The binder covers a mostly helical surface of a DUF7344 domain-containing protein from Haladaptatus, where charged and polar side chains mix with hydrophobic ones beside neighbouring strands and loops.

Target sequence: MKPVNTVHQPLSVDTACALLAHQHRRVILEHLQKTERGTATLSELTTSIQTQGDEIESAQQGRSVLLHQHLPKLADHGLIDYDHRSETVRYRDDSQIERLLELGRFYK

Starting nanobody: QVQLVESGGGLVQAGGSLRLSCAASGRSQKHISLGWFRQAQGKEREFVATIHVPHHALYYTNSVKGRFTISRDDATNTVYLQMNSLKPEDTAIYYCAADPKMDKNGLQYIDYSGYWGQGTQVTVSS

Computed backbone of the complex, before any changes:
């Protein structure tokens, strides 16, 4: 019997792939995984997607896309917590997402 | 506490036009950068256009450049999205979004972050 439990119950394979299909979300998650505490400010993430993200032409546009598109989607699936008061994003460790990101680097 | 009310959606033939409105109200409505996002059925929400204050710098997603125009009436703090040459691919619920600036004391308007109205449906028939 193939261990079905190696797939995390709250996150289906289809959902994990959909979350990682957007280039901005890969940049966000990779940024968070490089930090010691798994945290970053909205400003730091804005700089990352402005520098590395497709179609981001300004810091204010990048901030808007994070606040209204990507952070809510990641939070809804439990990959991050966002504190509006401090504008701080915290990554919630997820070995499935980490492995998928590593595999994605190999398949370019 | 900023309240955003979208209006102006409807059903239109391909090639037609619609004008969406977003009225921002509340004590922090002044100097708010406003933008439009849209979500088609079965797809994730995506950026459409934004107008940045105070200089009204404009940014559009590539698929709408040349067809959509965002504008702002500073007197009423209302943002418009003029949508011309509409295509079936533009069918979506359109949401207005705000990014209020922190005031001089560094306070954030946490209740404004990620605020969405119910949106306004735009349907473009072929």
């Amino acid at each position: 019997m193939k261990p079905v439990n190696t797939v995390h119950q709250p996150l289906s394979v289809d959902t994990a792939c959909a979350l990682l299909a957007h280039q901005h979300r890969r940049v966000i998650l990779e940024h968070l995984q490089k930090t010691e505490r798994g945290t970053a400010t909205l400003s730091e993430l804005t700089t990352s997607i402005q520098t590395q993200g497709d179609e981001i032409e300004s810091a204010q546009q990048g901030r808007s896309v994070l606040l209204h598109q990507h952070l809510p989607k990641l939070a809804d699936h439990g990959l991050i917590d966002y504190d509006h008061r401090s504008e701080t994003v915290r990554y919630r460790d997820d070995s499935q997402i980490e492995r998928l990101l590593e595999l994605g680097r190999f398949y370019k | 506490q900023v309240q955003l009310v979208e209006s102006g959606g409807g059903l239109v033939q391909a090639g037609g036009s619609l004008r969406l409105s977003c009225a921002a109200s509340g004590r922090s409505q002044k100097h708010i950068s406003l933008g439009w996002f849209r979500q088609a059925q079965g797809k994730e929400r995506e950026f459409v256009a934004t107008i940045h204050v105070p200089h009204h710098a404009l940014y559009y997603t590539n698929s709408v450049k040349g067809r959509f125009t965002i504008s702002r009436d500073d007197a009423t703090n209302t943002v418009y999205l003029q949508m011309n040459s509409l295509k079936p691919e533009d069918t979506a619920i359109y949401y207005c979004a705000a990014d209020p600036k922190m005031d001089k004391n560094g306070l954030q308007y946490i209740d404004y972050s990620g605020y969405w109205g119910q949106g306004t449906q735009v349907t473009v028939s072929s």

Every structure and outcome here reflects a model's prediction rather than a laboratory measurement. Numbering is sequential along each chain, and all mutations are in the nanobody.

Initially, framework residues Phe37, Phe47 and Trp116 cover the target helix bearing Gln61, Val65 and His68. The binder's Glu44, Lys65 and Asp99 form salt bridges with target Arg25, Glu57 and Arg63, respectively.

Problem 1. What do Y59I in CDR2 and Q108P in CDR3 do to the starting design?

Solution. They are predicted to diminish binding. Tyr59 lay against target Glu57 and Ser58, while Gln108 grazed target Arg85. The variant cannot be placed reliably, so contacts do not reveal which mutation matters.

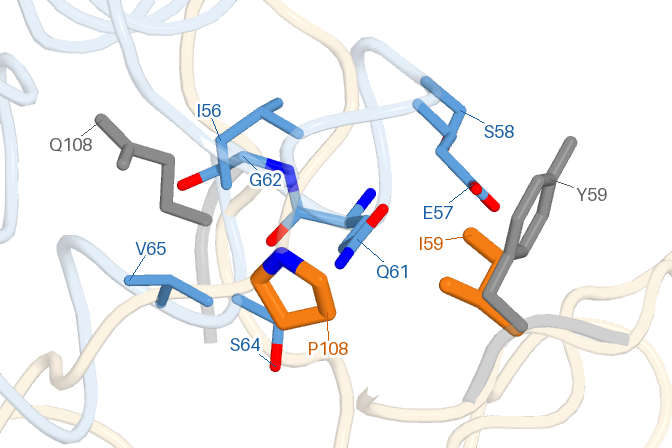
Y59I and Q108P overlaid on the earlier pose near target Glu57, Ser58 and Gln61, with old side chains gray, new ones orange and target residues blue. The close-ups each come from a single predicted structure, whose polar contacts are dashed; the text follows the consensus of the predictions, so the two can differ.

Problem 2. How does Y59K fare alongside I110F in CDR3?

Solution. The modelled interaction gets weaker. Lysine might seem suited to target Glu57, and phenylalanine might extend Ile110's faint contact with target His84 and Arg85, but no dependable pose supports either idea.

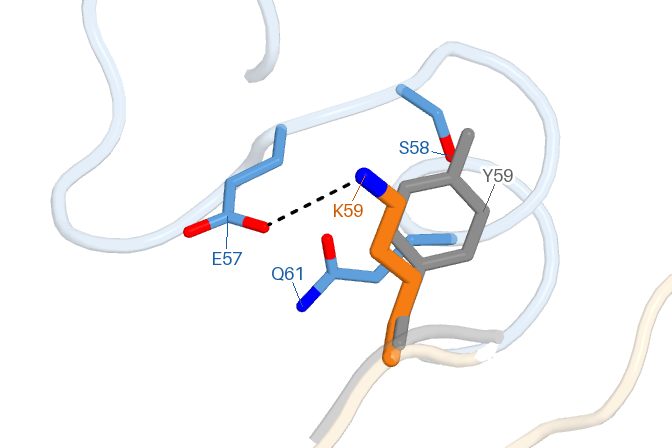
Y59K beside target Glu57, Ser58 and Gln61.

Problem 3. What if Y59K comes with D99Y in CDR3?

Solution. This variant is less likely to bind, by the model. Its placement is uncertain, though tyrosine lacks the negative charge that paired Asp99 with target Arg63.

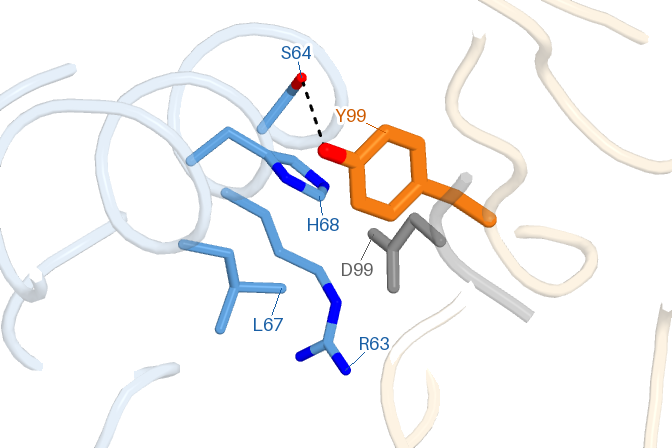
D99Y with target Arg63, Ser64, Leu67 and His68.

Problem 4. What follows from Y59R with S113L in CDR3?

Solution. A weaker binder is expected. Arginine replaces the ring that met target Glu57 and Ser58, while Ser113 had no lasting contact to lose. Without a trustworthy pose, the cause stays open.

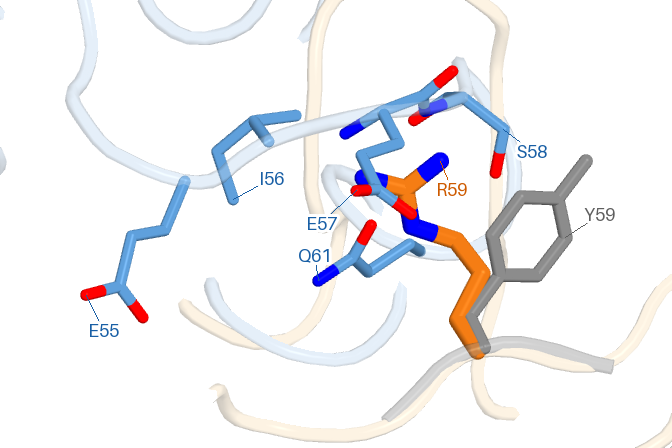
Y59R overlaid on the earlier pose near target Glu55, Glu57 and Gln61.

Problem 5. What does D99G do alone?

Solution. It is predicted to diminish binding, and no clear pose emerges. Glycine removes the side chain that rested on target Arg63 and paired with its charge. That loss is a likely cause, although added loop flexibility could contribute.

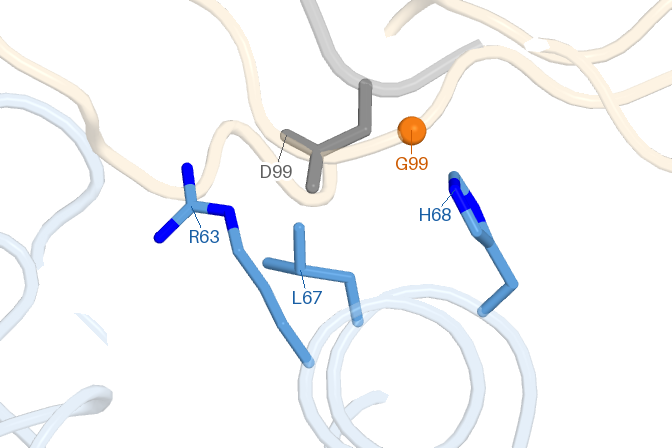
D99G overlaid on the earlier pose near target Arg63, Leu67 and His68.

Problem 6. How do two CDR3 amides, I110Q and S113N, compare?

Solution. Predicted binding is essentially unchanged, so the starting design remains the current lead. Gln110 turns a glancing contact into a backbone hydrogen bond with target His84, and position 113 still has no regular partner. An extra hydrogen bond need not bring a net gain.

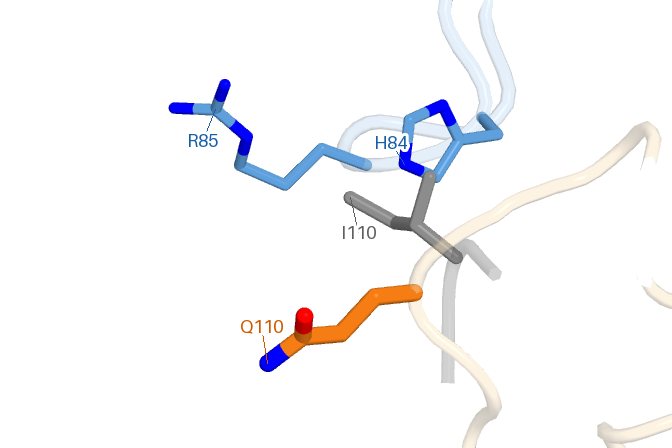
I110Q beside target His84 and Arg85.

Problem 7. What happens with Y59S and I110T?

Solution. The pair is predicted to boost binding and gives the current lead. Ser59 sits against target Gln61 instead of Glu57 and Ser58. Thr110 gives up its light touch on target His84 and Arg85, while the binder's Tyr112 gains contact with that histidine. Smaller side chains may let the loops settle differently, but neither mutation is tested alone.

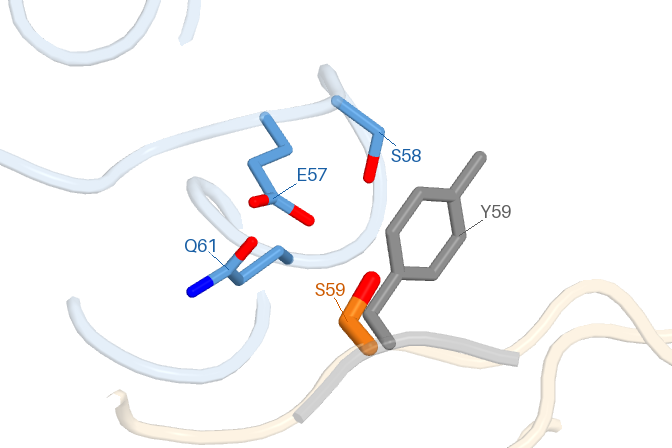
Y59S with target Glu57, Ser58 and Gln61.

Problem 8. How does the current lead respond to S59N and D99L?

Solution. The modelled interaction gets much weaker, with no reliable placement. Ser59 had met target Gln61, and Asp99 target Arg63. Leucine is near aspartate's size but cannot form its salt bridge, a plausible cost that Asn59 may compound.

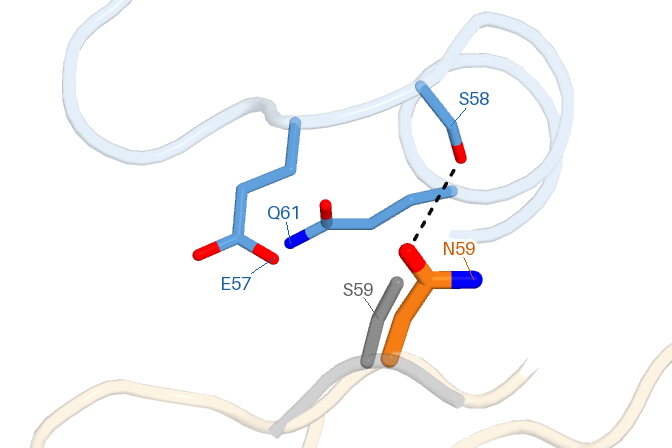
S59N near target Glu57, Ser58 and Gln61.

Problem 9. What is the effect of Y112F, which removes a hydroxyl from CDR3?

Solution. The variant is expected to be a stronger binder and becomes the current lead. Tyrosine rested only on target His84, whereas phenylalanine also meets target Leu71, Pro72 and Tyr82. This largely nonpolar patch probably accepts the ring more readily without a hydroxyl that needs water or a hydrogen-bond partner.

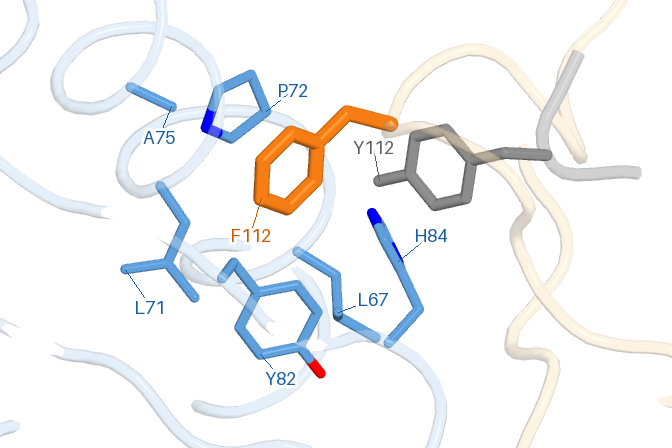
Y112F, with the old binder overlaid on the new pose, among target Leu71, Pro72, Tyr82 and His84.

Problem 10. What comes of shrinking two CDR3 residues through A97G and F112V?

Solution. Binding becomes far less likely, by the model. Gly97 only brushes target His68, which alanine sat against, and Val112 keeps just His84 of the target patch. A new backbone hydrogen bond from binder Phe47 to target Gln69 apparently cannot offset the lost packing.

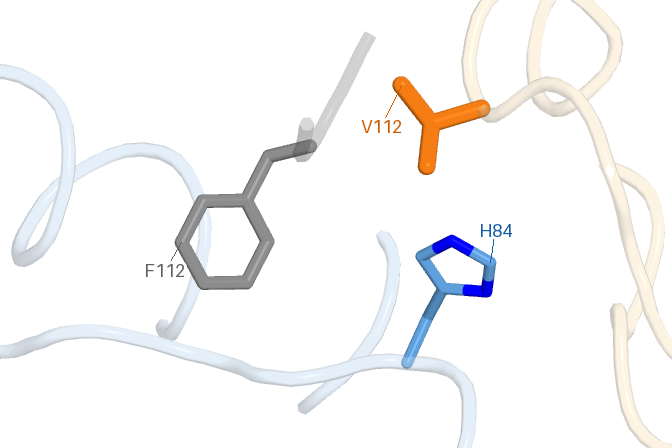
F112V beside target His84, with the old binder overlaid on the new pose.

Problem 11. How does H52Y in CDR2 perform with the reversion F112Y?

Solution. The modelled interaction weakens. Position 52 meets target Gln60 either way, but Tyr112 holds none of phenylalanine's contacts. Target Leu67 also trades binder Pro100 for Asp99. The restored hydroxyl is the likelier cause, given trial 9.

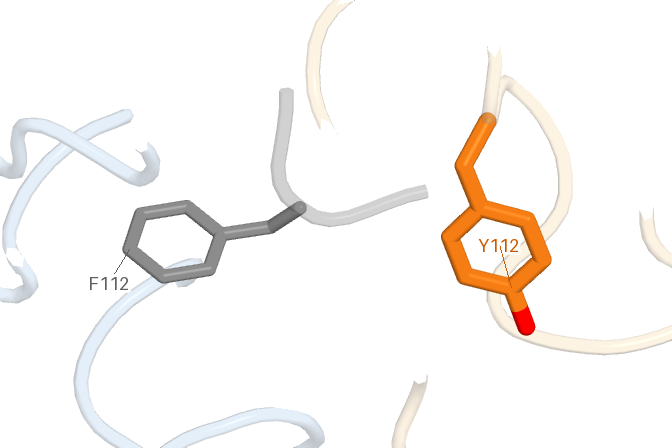
F112Y, with the old binder overlaid on the new pose and no target residue near enough to draw.

Problem 12. What do the adjacent CDR3 mutations A98D and D99E do?

Solution. Together they make binding more likely, by the model, and both join the current lead. Asp98 preserves the backbone hydrogen bond to target His68. Glu99 keeps the packing and salt bridge with target Arg63 and adds target Leu67, while binder Pro100 leaves that leucine and binder Asn62 leaves target Glu55. Glutamate's extra methylene may add packing without sacrificing charge, though its contribution is not isolated.

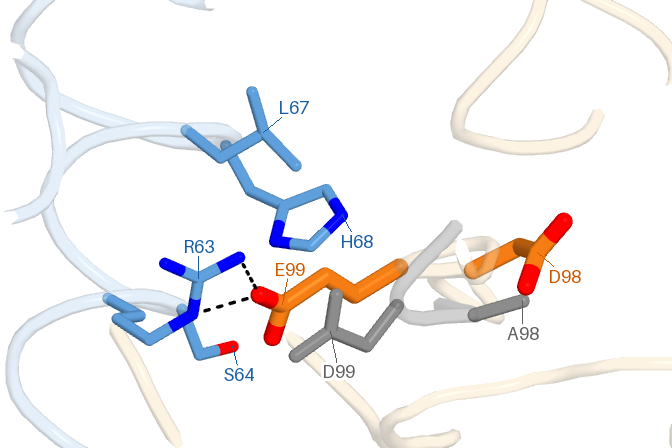
A98D and D99E with target Arg63, Leu67 and His68.

Problem 13. What about I32L in CDR1 with A97F?

Solution. A much weaker binder is expected. Position 32 still skims target Arg63, and Phe97 still meets target His68. However, binder Asp98 loses its hydrogen bond to that histidine, and binder Trp116 loses target Pro72. The bulky ring may push its neighbours out of place.

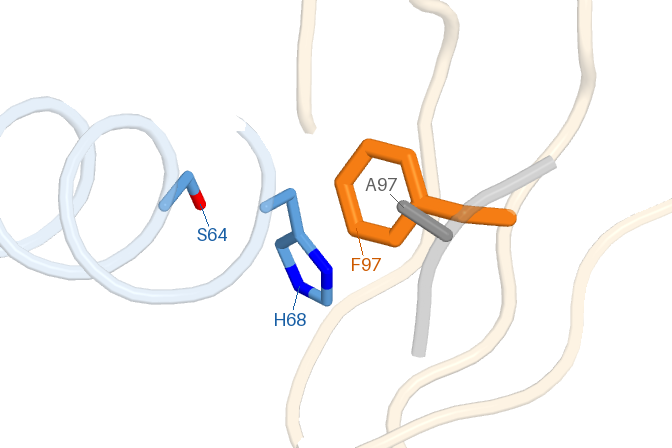
A97F beside target Ser64 and His68.

Problem 14. How do Y109N and F112H in CDR3 fare?

Solution. They are predicted to diminish binding sharply. Tyr109 had grazed target His84, and Phe112 had covered the target patch, by now including Ala75. Neither replacement keeps a steady contact, and packing elsewhere rearranges. Histidine is aromatic but probably too polar here.

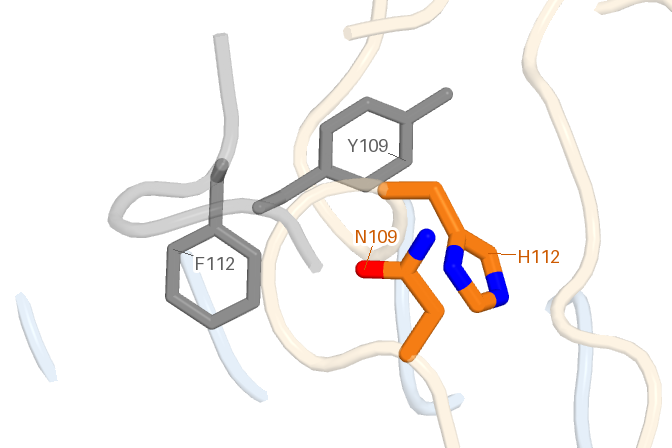
Y109N and F112H, with the old binder overlaid on the new pose and no target residue within drawing range.

Problem 15. What results from T50S in CDR2 with F112I?

Solution. The modelled interaction becomes far weaker. Position 50 stays marginal near target Ser64, while Ile112 retains only target Pro72 and Tyr82. Binder Tyr115 loses target Leu67 and its hydrogen bond to His84, although binder Met102 gains target Arg85. A branched hydrophobic side chain seems a poor substitute for a flat ring.

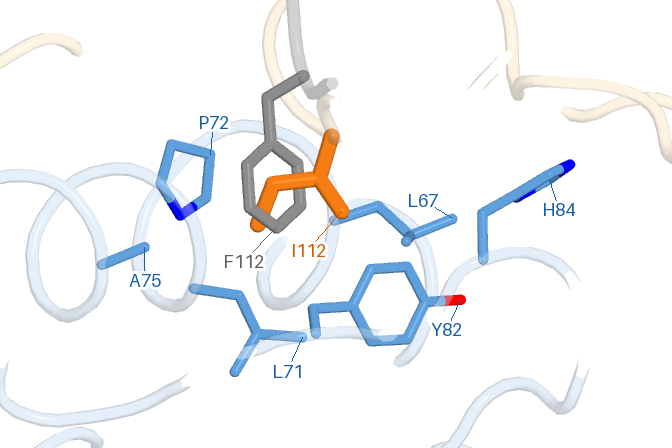
F112I among target Leu71, Pro72, Ala75, Tyr82 and His84.

Problem 16. What does D111F in CDR3 do alone?

Solution. It makes binding less likely, by the model. Asp111 lightly touched target His84, and phenylalanine finds no stable partner. Binder Phe37 loses target Ser64 and Val65, and Asp98 its hydrogen bond to target His68, suggesting that a peripheral mutation can disturb the central contacts.

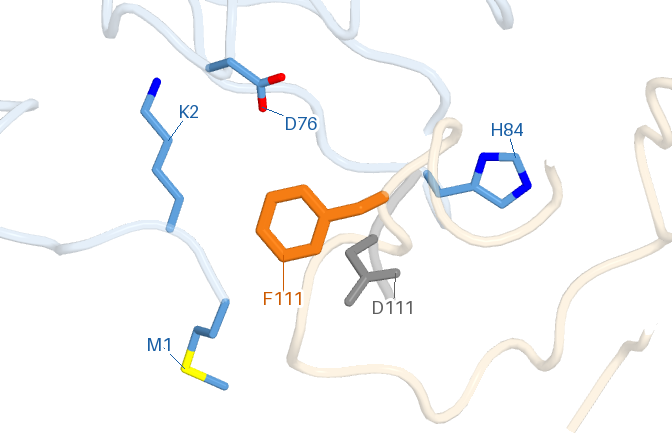
D111F with target Met1, Lys2, Asp76 and His84.

Problem 17. What if D111F is combined with F112V?

Solution. Predicted binding falls steeply. The pose shifts, with Phe111 reaching target Leu71 and Tyr82 while Val112 loses hold of the patch. Binder Phe47 gains target Ser64, but Phe37 and Asp98 suffer the same losses as in trial 16. Moving the ring along the loop apparently costs the fit against the helix.

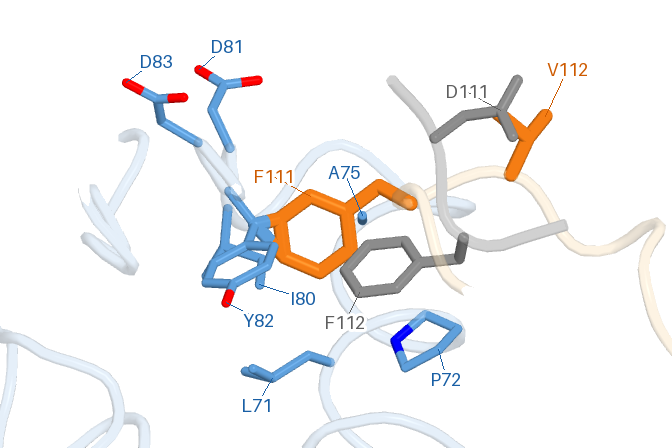
D111F and F112V near target Leu71, Pro72, Ala75 and Tyr82.

The best design comes from trial 12 and carries Y59S, A98D, D99E, I110T and Y112F. It is expected to be a much stronger binder than the starting nanobody, with moderate confidence in its modelled interface.

Final sequence: QVQLVESGGGLVQAGGSLRLSCAASGRSQKHISLGWFRQAQGKEREFVATIHVPHHALSYTNSVKGRFTISRDDATNTVYLQMNSLKPEDTAIYYCADEPKMDKNGLQYTDFSGYWGQGTQVTVSS

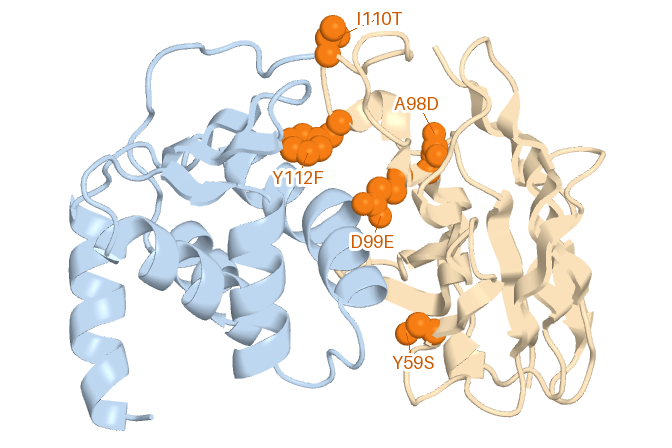
The final complex, with the target pale blue, the binder pale orange and mutated side chains as orange spheres.

For this target, the predictions favor phenylalanine at binder position 112, against target Leu71, Pro72, Ala75, Tyr82 and His84. They also favor an acid at 99 for target Arg63, with alanine at 97 and a backbone hydrogen bond from 98 at target His68. Small polar residues at binder positions 59 and 110 are supported as a pair.

The binder's unchanged aromatics Phe37, Phe47, Tyr115 and Trp116 supply further packing, and its Glu44 and Lys65 supply salt bridges, although no trial tests them. The predictions argue against removing the charge at 99, placing phenylalanine at 111, or using polar or branched residues at 112. From paired mutations only, they also disfavor glycine or a large ring at 97 and long basic side chains at 59.